Side-chain replacements in a minibinder against an archaeal reactive intermediate/imine deaminase

The target is a reactive intermediate/imine deaminase from Archaea.

Target sequence: MARKTIPAGGTLPFSKATIHDSKYVMEISGQVGLNPETGKLEEGIEQQTIRTLENIKQILSEKGWNFNNLIKVRIFLIDMADYSKVNKIYAKHFSGEYPARVALAVKELPLGALIEIDCTAAGDVIKV

Starting binder sequence: SNSSVDYYEMALGAAPDPGYYALEFRLIDKKGKEVKYKEYLNISEEKALKLIQELSAEAKEAMK

Computed backbone of the complex, before any changes:
Amino acid sequence: MARKTIPAGGTLPFSKATIHDSKYVMEISGQVGLNPETGKLEEGIEQQTIRTLENIKQILSEKGWNFNNLIKVRIFLIDMADYSKVNKIYAKHFSGEYPARVALAVKELPLGALIEIDCTAAGDVIKV
Amino acid sequence: SNSSVDYYEMALGAAPDPGYYALEFRLIDKKGKEVKYKEYLNISEEKALKLIQELSAEAKEAMK
């Protein structure tokens, strides 16, 4: 069954809650904007956000899943002033409904990253 | 003192009422002690976005 959302009621790209009865859950470890080909972080918040989300997309795709499988997202930022810029990039990966989410400002992230994202996904089918 | 501030924490989430949000903000000193705390419940999207910018700027100034 597809995930259901309780909308937050505004224009920000997250739901108040996500509900599912899915057979499988995927817990995705925190991802940063590390370019897998160069082994280095992308430069700046925009490119790190894009790369972080692409790295998550690759993990989901290993089981045939996509961003519509996400049920919870946690965004960690060094500078919360980047919030709106991150939202614009993040929102492009969804088509109308968003998983539940929290955004936090923290002191430090791995490798000196500006952003880290972890998430939980759910689905009924795993492609082998 | 403010000169002792090491970092800040901030969290934004949805409030129970549609279109409303909750925001937490705290300043932490170099000894790990919370030296300022603010909590905003049931604030509009516009106020939440404004507070994010204002409190982030306040925190960065305090850490100088």
């Amino acid at each position: 069954m597809a995930r259901k959302t309780i909308p937050a009621g505004g224009t920000l790209p997250f739901s108040k809650a996500t509900i599912h009865d899915s057979k499988y859950v995927m817990e995705i470890s925190g991802q940063v904007g590390l370019n897998p080909e160069t082994g280095k972080l992308e430069e700046g918040i925009e490119q790190q956000t894009i790369r972080t989300l692409e790295n998550i997309k690759q993990i989901l795709s290993e089981k045939g899943w996509n961003f519509n499988n996400l049920i919870k997202v946690r965004i960690f930022l060094i500078d919360m002033a980047d919030y709106s810029k991150v939202n614009k990039i993040y929102a492009k990966h969804f088509s109308g409904e968003y998983p539940a989410r929290v955004a936090l400002a923290v002191k430090e992230l791995p490798l000196g990253a500006l952003i880290e994202i972890d998430c939980t996904a759910a689905g009924d089918v795993i492609k082998v | 003192s403010n000169s002792s501030v090491d970092y800040y924490e901030m969290a934004l989430g949805a409030a129970p009422d549609p279109g409303y949000y909750a925001l937490e903000f705290r300043l932490i000193d170099k000894k790990g002690k919370e030296v300022k705390y603010k909590e905003y419940l049931n604030i509009s999207e516009e106020k939440a976005l404004k507070l994010i910018q204002e409190l982030s700027a306040e925190a960065k100034e305090a850490m100088k």

All structures and outcomes described here are computational predictions, and none has been checked by experiment.

1. The first design introduces P18D in a binder loop, where the proline only grazes target A8 and G9. Against the starting design, P18D likely wins on predicted binding. The aspartate forms a salt bridge with target K16, and binder L49 gains contact with target L12. Pairing a carboxylate with the lysine's positive charge probably explains the gain, and P18D is carried forward.

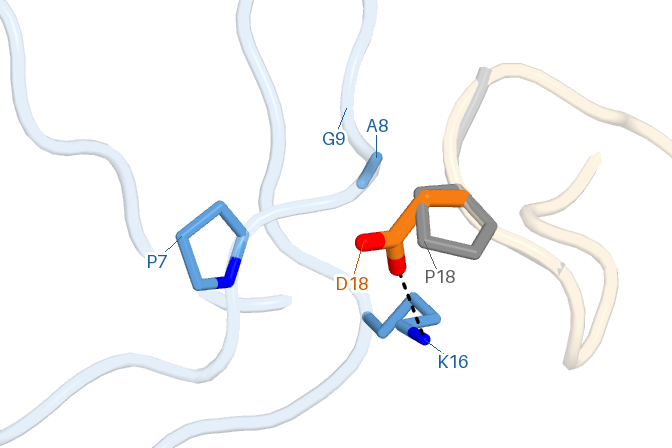
P18D is shown with target P7, A8, G9 and K16, with the old side chain in gray, the new one in orange and target residues in blue. Throughout, dashed lines are the polar contacts of just the one model drawn; the text follows the consensus of the predictions, so the two can differ.

2. E45F replaces a glutamate in the binder's helix that hydrogen-bonds to both the backbone and side chain of target T11 and lies against target T11 and L12. The variant's computed affinity, compared with that of the best design so far, seems far lower. No reliable bound arrangement emerges, plausibly because a phenyl ring cannot supply the glutamate's hydrogen bonds. E45 stays.

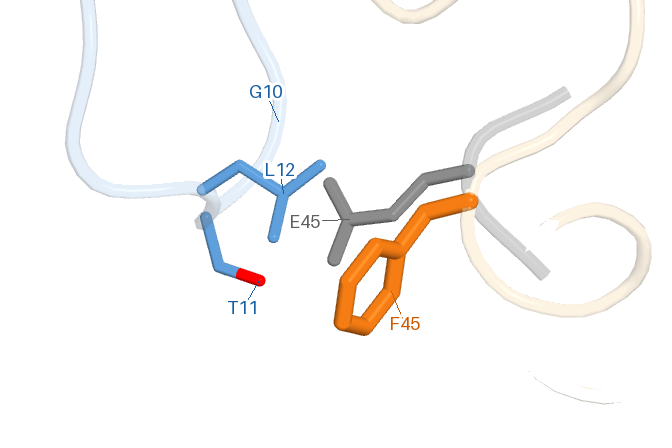
E45F is shown beside target G10, T11 and L12.

3. S56K lengthens a helix residue that lightly touches target D79, M80 and A81. The variant's modelled binding falls far short of the best design so far. Although lysine might in principle pair with target D79, the binder can no longer be placed with confidence. The site may lack room for a long side chain, and the serine is kept.

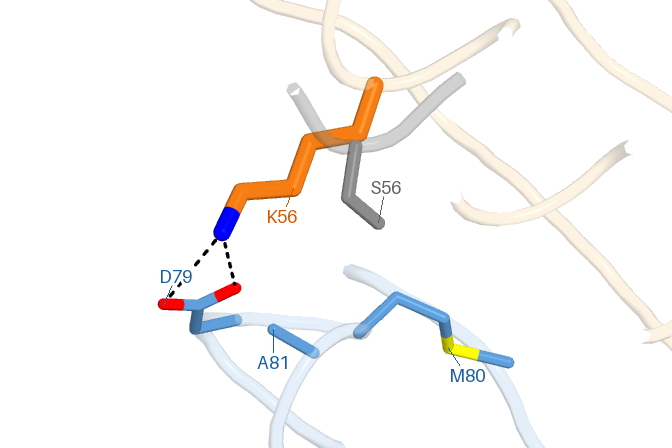
S56K appears with target D79, M80 and A81.

4. Y8M alters the binder's first strand, where the tyrosine hydrogen-bonds to the backbone of target M80 and rests on target M80 and A105. Against the best design so far, Y8M is predicted to lose heavily on binding. Methionine only brushes target M80, A105 and V106. Losing the hydroxyl and the broad ring together is the likely cost, so Y8 remains.

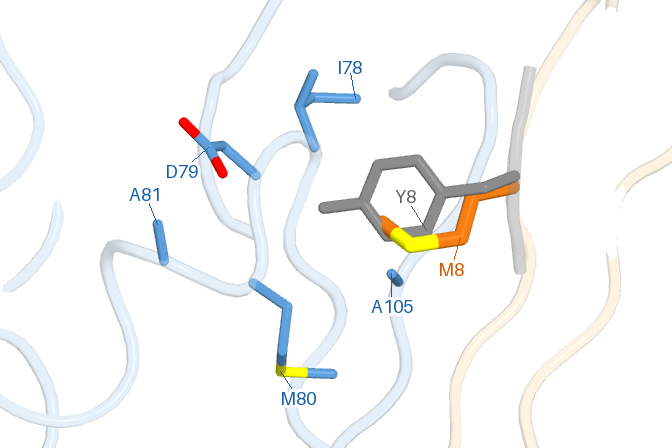
Y8M is drawn with target I78, D79, M80, A81 and A105.

5. G19I adds a side chain to a loop glycine whose backbone hydrogen-bonds to that of target A8. Seemingly, the variant's predicted affinity is much lower than that of the best design so far. The bond gives way to a faint contact with target A8. Elsewhere, binder E45 gains a hydrogen bond to the backbone of target L12, while binder L49 loses its packing on that residue. A beta-branched side chain may resist the loop conformation that glycine allows, and the replacement is dropped.

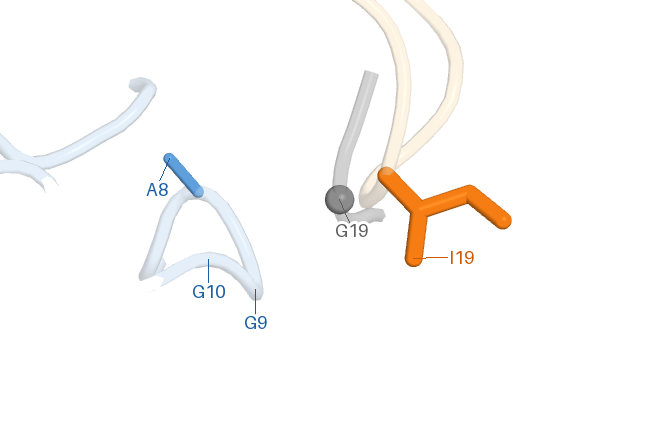
G19I is shown near target A8, G9 and G10.

6. Q53L replaces a helix glutamine that sits against target A81 and hydrogen-bonds to its backbone. The variant's computed binding roughly parallels that of the best design so far. Leucine keeps the contact with target A81 without the hydrogen bond, and binder L49 no longer rests on target L12. Nonpolar contact with the alanine appears sufficient here, but with no clear gain Q53 is retained.

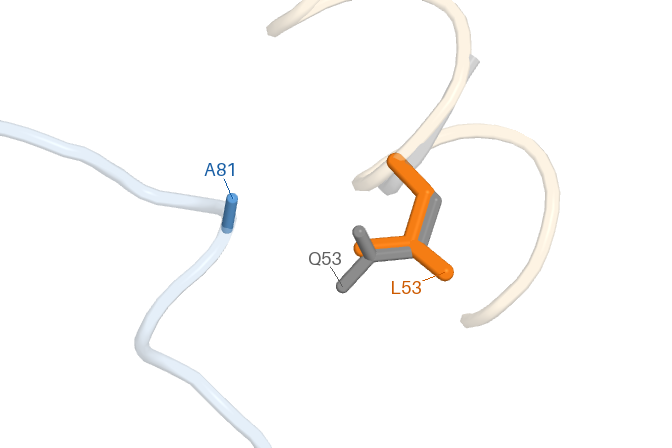
Q53L appears next to target A81.

7. G19F returns to the glycine that bonds, backbone to backbone, with target A8. Against the best design so far, G19F likely loses on modelled binding. Phenylalanine preserves the bond and adds packing against target G9 and G10, while binder L49 loses contact with target L12. The surviving bond may be why it fares less badly than isoleucine, but the loop seems to prefer glycine's conformational freedom. G19 stays.

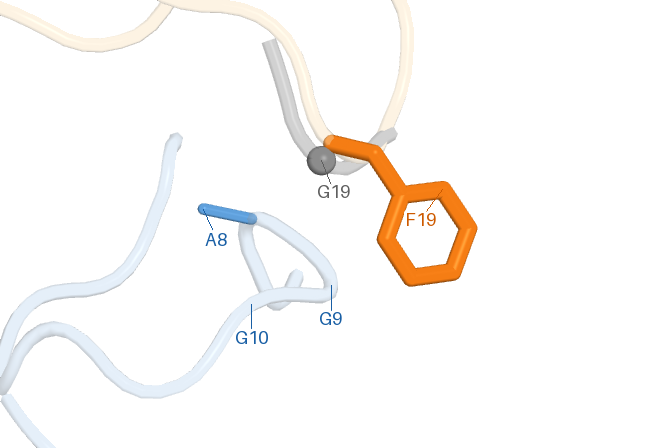
G19F is drawn with target A8, G9 and G10.

8. K60L replaces the helix lysine that forms a salt bridge with target D79. The variant's expected affinity appears lower than that of the best design so far. Leucine finds no lasting contact with the target, and binder Y8 stops packing against target M80. A shorter, uncharged side chain presumably has little to offer the aspartate, so K60 is kept.

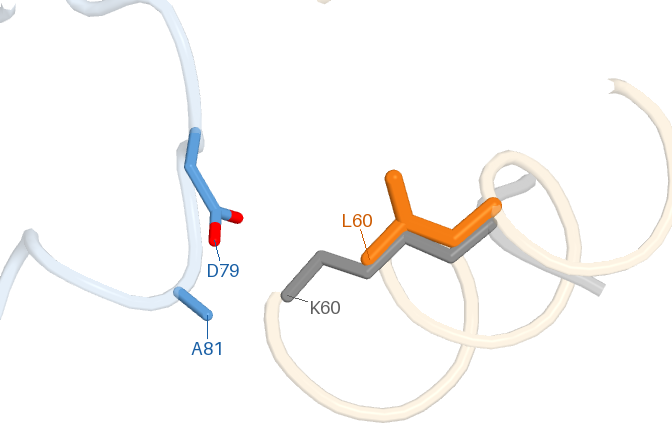
K60L is shown with target D79 and A81.

9. A15P places proline at a loop position where alanine just reaches target K16. In prediction, the variant's binding underperforms the best design so far. Proline touches target K16 as lightly as alanine does, but neighbouring binder A14 loses its packing against that lysine. The ring's restriction of the backbone may shift the end of the strand, and A15 remains.

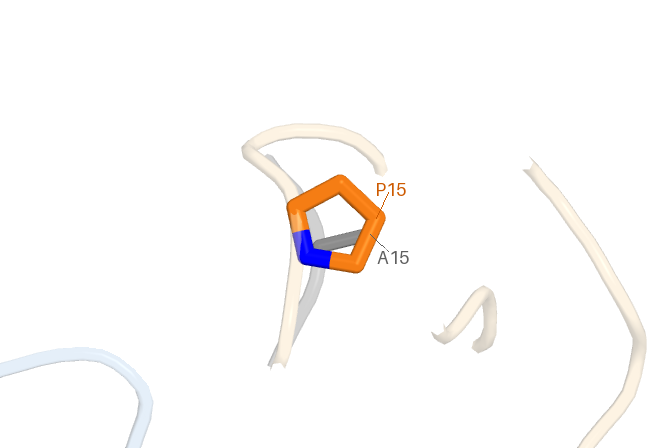
A15P is shown with no target residue close enough to be drawn.

10. A14W enlarges a first-strand alanine that nestles against target F14 and K16. Against the best design so far, A14W is expected to lose on binding by a wide margin. Tryptophan keeps both contacts and also reaches target A8, while binder Y8 loses its packing on target M80. These contacts do not explain so large a drop, though the bulky indole may disturb how the strand sits. The alanine is retained.

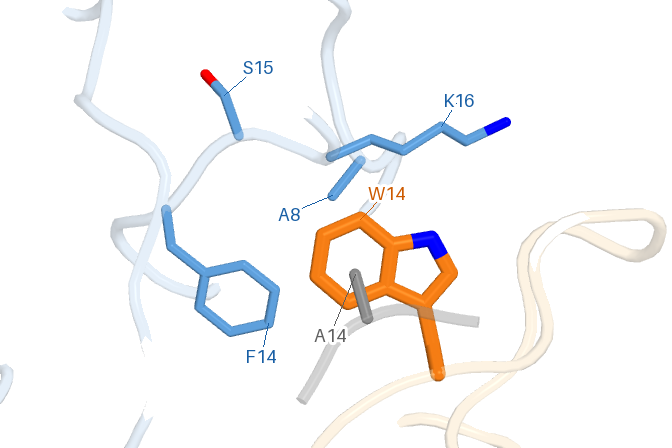
A14W appears with target A8, F14, S15 and K16.

11. E45K reverses the charge of the glutamate that hydrogen-bonds to target T11 and leans on target T11 and L12. Seemingly, the variant's modelled affinity is far below that of the best design so far. As with phenylalanine, no trustworthy complex is obtained. Lysine is long and polar but cannot accept hydrogen bonds, which suggests that this target loop needs an acceptor such as the carboxylate. E45 again stays.

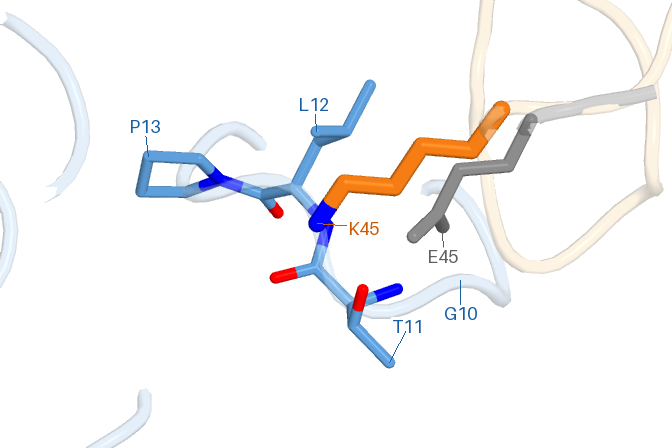
E45K is shown with the variant laid onto the earlier design's pose, beside target G10, T11, L12 and P13.

12. S56D puts an acid in place of the serine that skims target D79, M80 and A81. The variant's computed binding underperforms the best design so far. The new carboxylate lies close to target D79, binder Q53 loses its hydrogen bond to target A81, and binder L49 loses its packing on target L12. Charge repulsion probably contributes. Since lysine also fares poorly, a small neutral residue seems to suit the site, and S56 is kept.

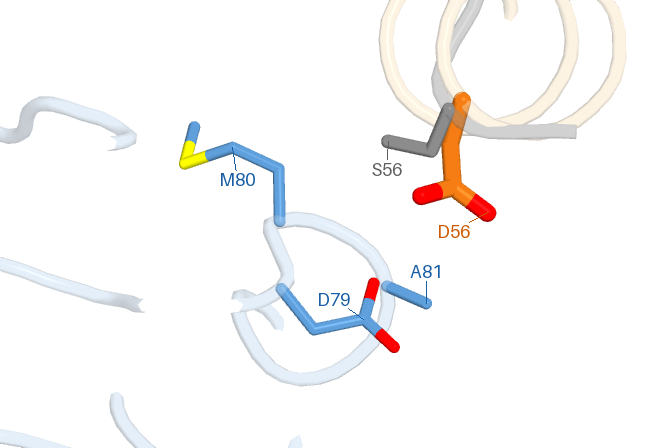
S56D is drawn beside target D79, M80 and A81.

13. Y7D replaces a first-strand tyrosine that lies against target K107. Against the best design so far, Y7D likely loses badly on predicted binding. Aspartate still contacts target K107 but forms no salt bridge. Binder Y8 gains a hydrogen bond to the backbone of target I78 and loses its packing on target M80, and binder L49 parts from target L12. Binder D6 already pairs with the lysine, so a second acid may offer less than a ring covering its aliphatic stem. Y7 remains.

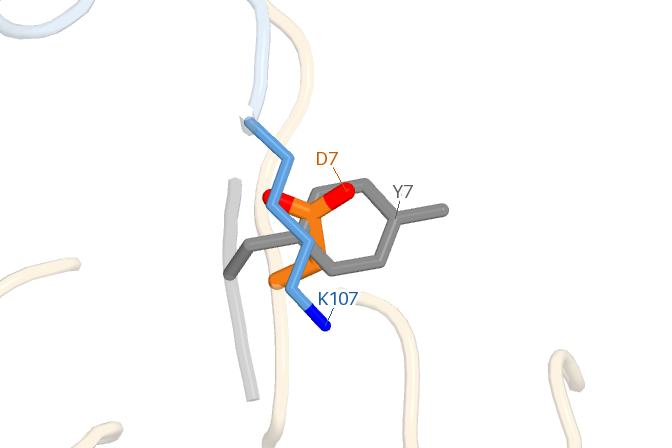
Y7D is shown next to target K107.

14. L12W alters a first-strand leucine that contacts target Y83 and shares a backbone hydrogen bond with target A103. The variant's computed affinity seems lower than that of the best design so far. Tryptophan keeps both interactions and adds contacts with target L12 and M80, while binder Y8 loses its packing on the latter. The contacts leave the decline unexplained, although crowding is possible. The leucine stays.

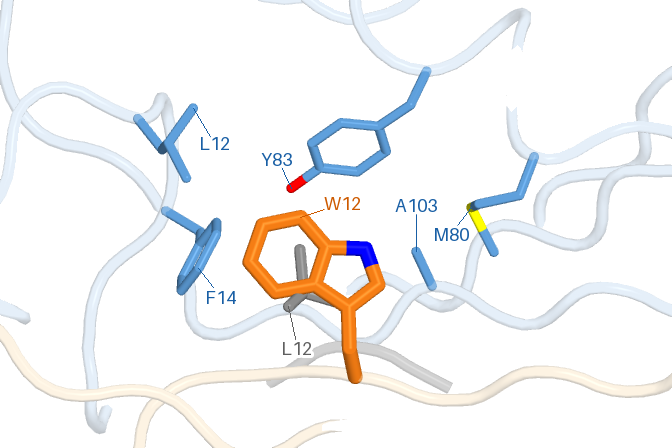
Binder L12W appears with target L12, F14, M80, Y83 and A103.

15. Y21I replaces a tyrosine on the binder's second strand that rests on target L12 and F14. The variant's predicted binding far outperforms the best design so far. Isoleucine keeps only the packing on target F14, and binder E45 gains a hydrogen bond to the backbone of target L12. The smaller side chain may let the target loop settle against binder E45, though the same bond appears with G19I and cannot alone guarantee a gain. The packing of binder Y8 on target M80 and of binder L49 on target L12 disappears, suggesting that neither is essential. Y21I is carried forward alongside P18D.

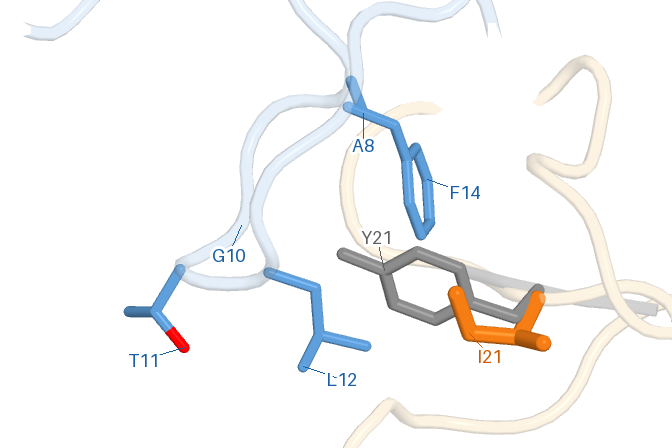
Y21I is drawn with target A8, G10, T11, L12 and F14.

16. Q53N shortens the glutamine that touches target A81 and hydrogen-bonds to its backbone. Against the best design so far, Q53N likely loses on modelled binding. Asparagine scarcely reaches target A81, although binder D18 gains contact with target G9. Given that leucine is tolerated, packing against the alanine probably matters more than having an amide. Q53 is kept.

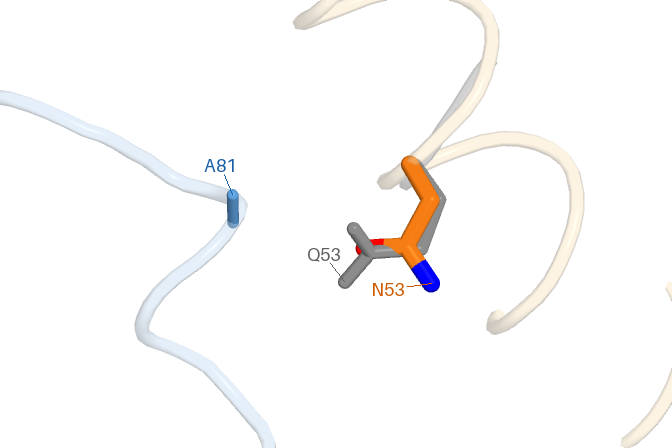
Q53N is shown beside target A81.

The best design overall is P18D+Y21I, whose predicted binding is far better than that of the start and whose interface is modelled with confidence.

Final binder sequence: SNSSVDYYEMALGAAPDDGYIALEFRLIDKKGKEVKYKEYLNISEEKALKLIQELSAEAKEAMK

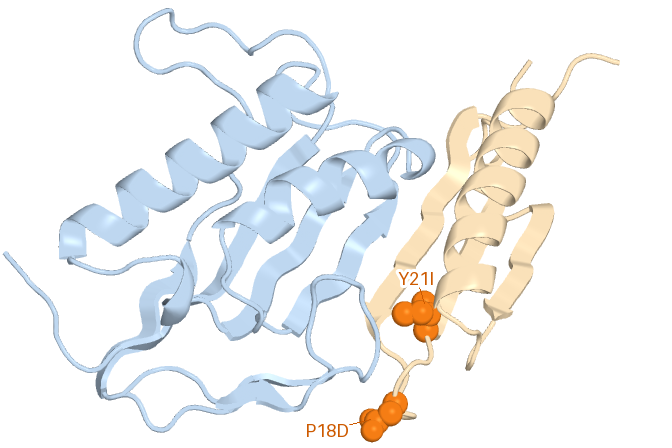
The whole final complex is shown with the target in pale blue, the binder in pale orange and the side chains that differ from the start as orange spheres.

The predictions favor a binder whose first strand pairs with the target backbone, through binder M10 with target A105 and binder L12 with target A103. Those two side chains, together with binder L49 and I52, cover target M80 and Y83, although only position 12 of the four is varied here. Tyrosine is favored at binder position 7, against target K107 and beside the salt bridge from binder D6, and at position 8, where it bonds to the backbone of target M80.

Charges are favored where they have a specific partner: binder D18 with target K16, binder K60 with target D79, and binder E45 with the hydrogen-bond donors of target T11 and L12. Binder position 21 does better with a compact hydrophobic isoleucine against target F14 than with tyrosine, and position 53 suits glutamine or leucine, either of which reaches target A81.

Small residues are preferred at binder A14, A15, G19 and S56. The predictions argue against tryptophan at binder position 12 or 14, proline at 15, bulk at 19, either charge at 56, an acid at 7 and loss of the carboxylate at 45. On this target, a side chain that touches more residues does not necessarily improve predicted binding.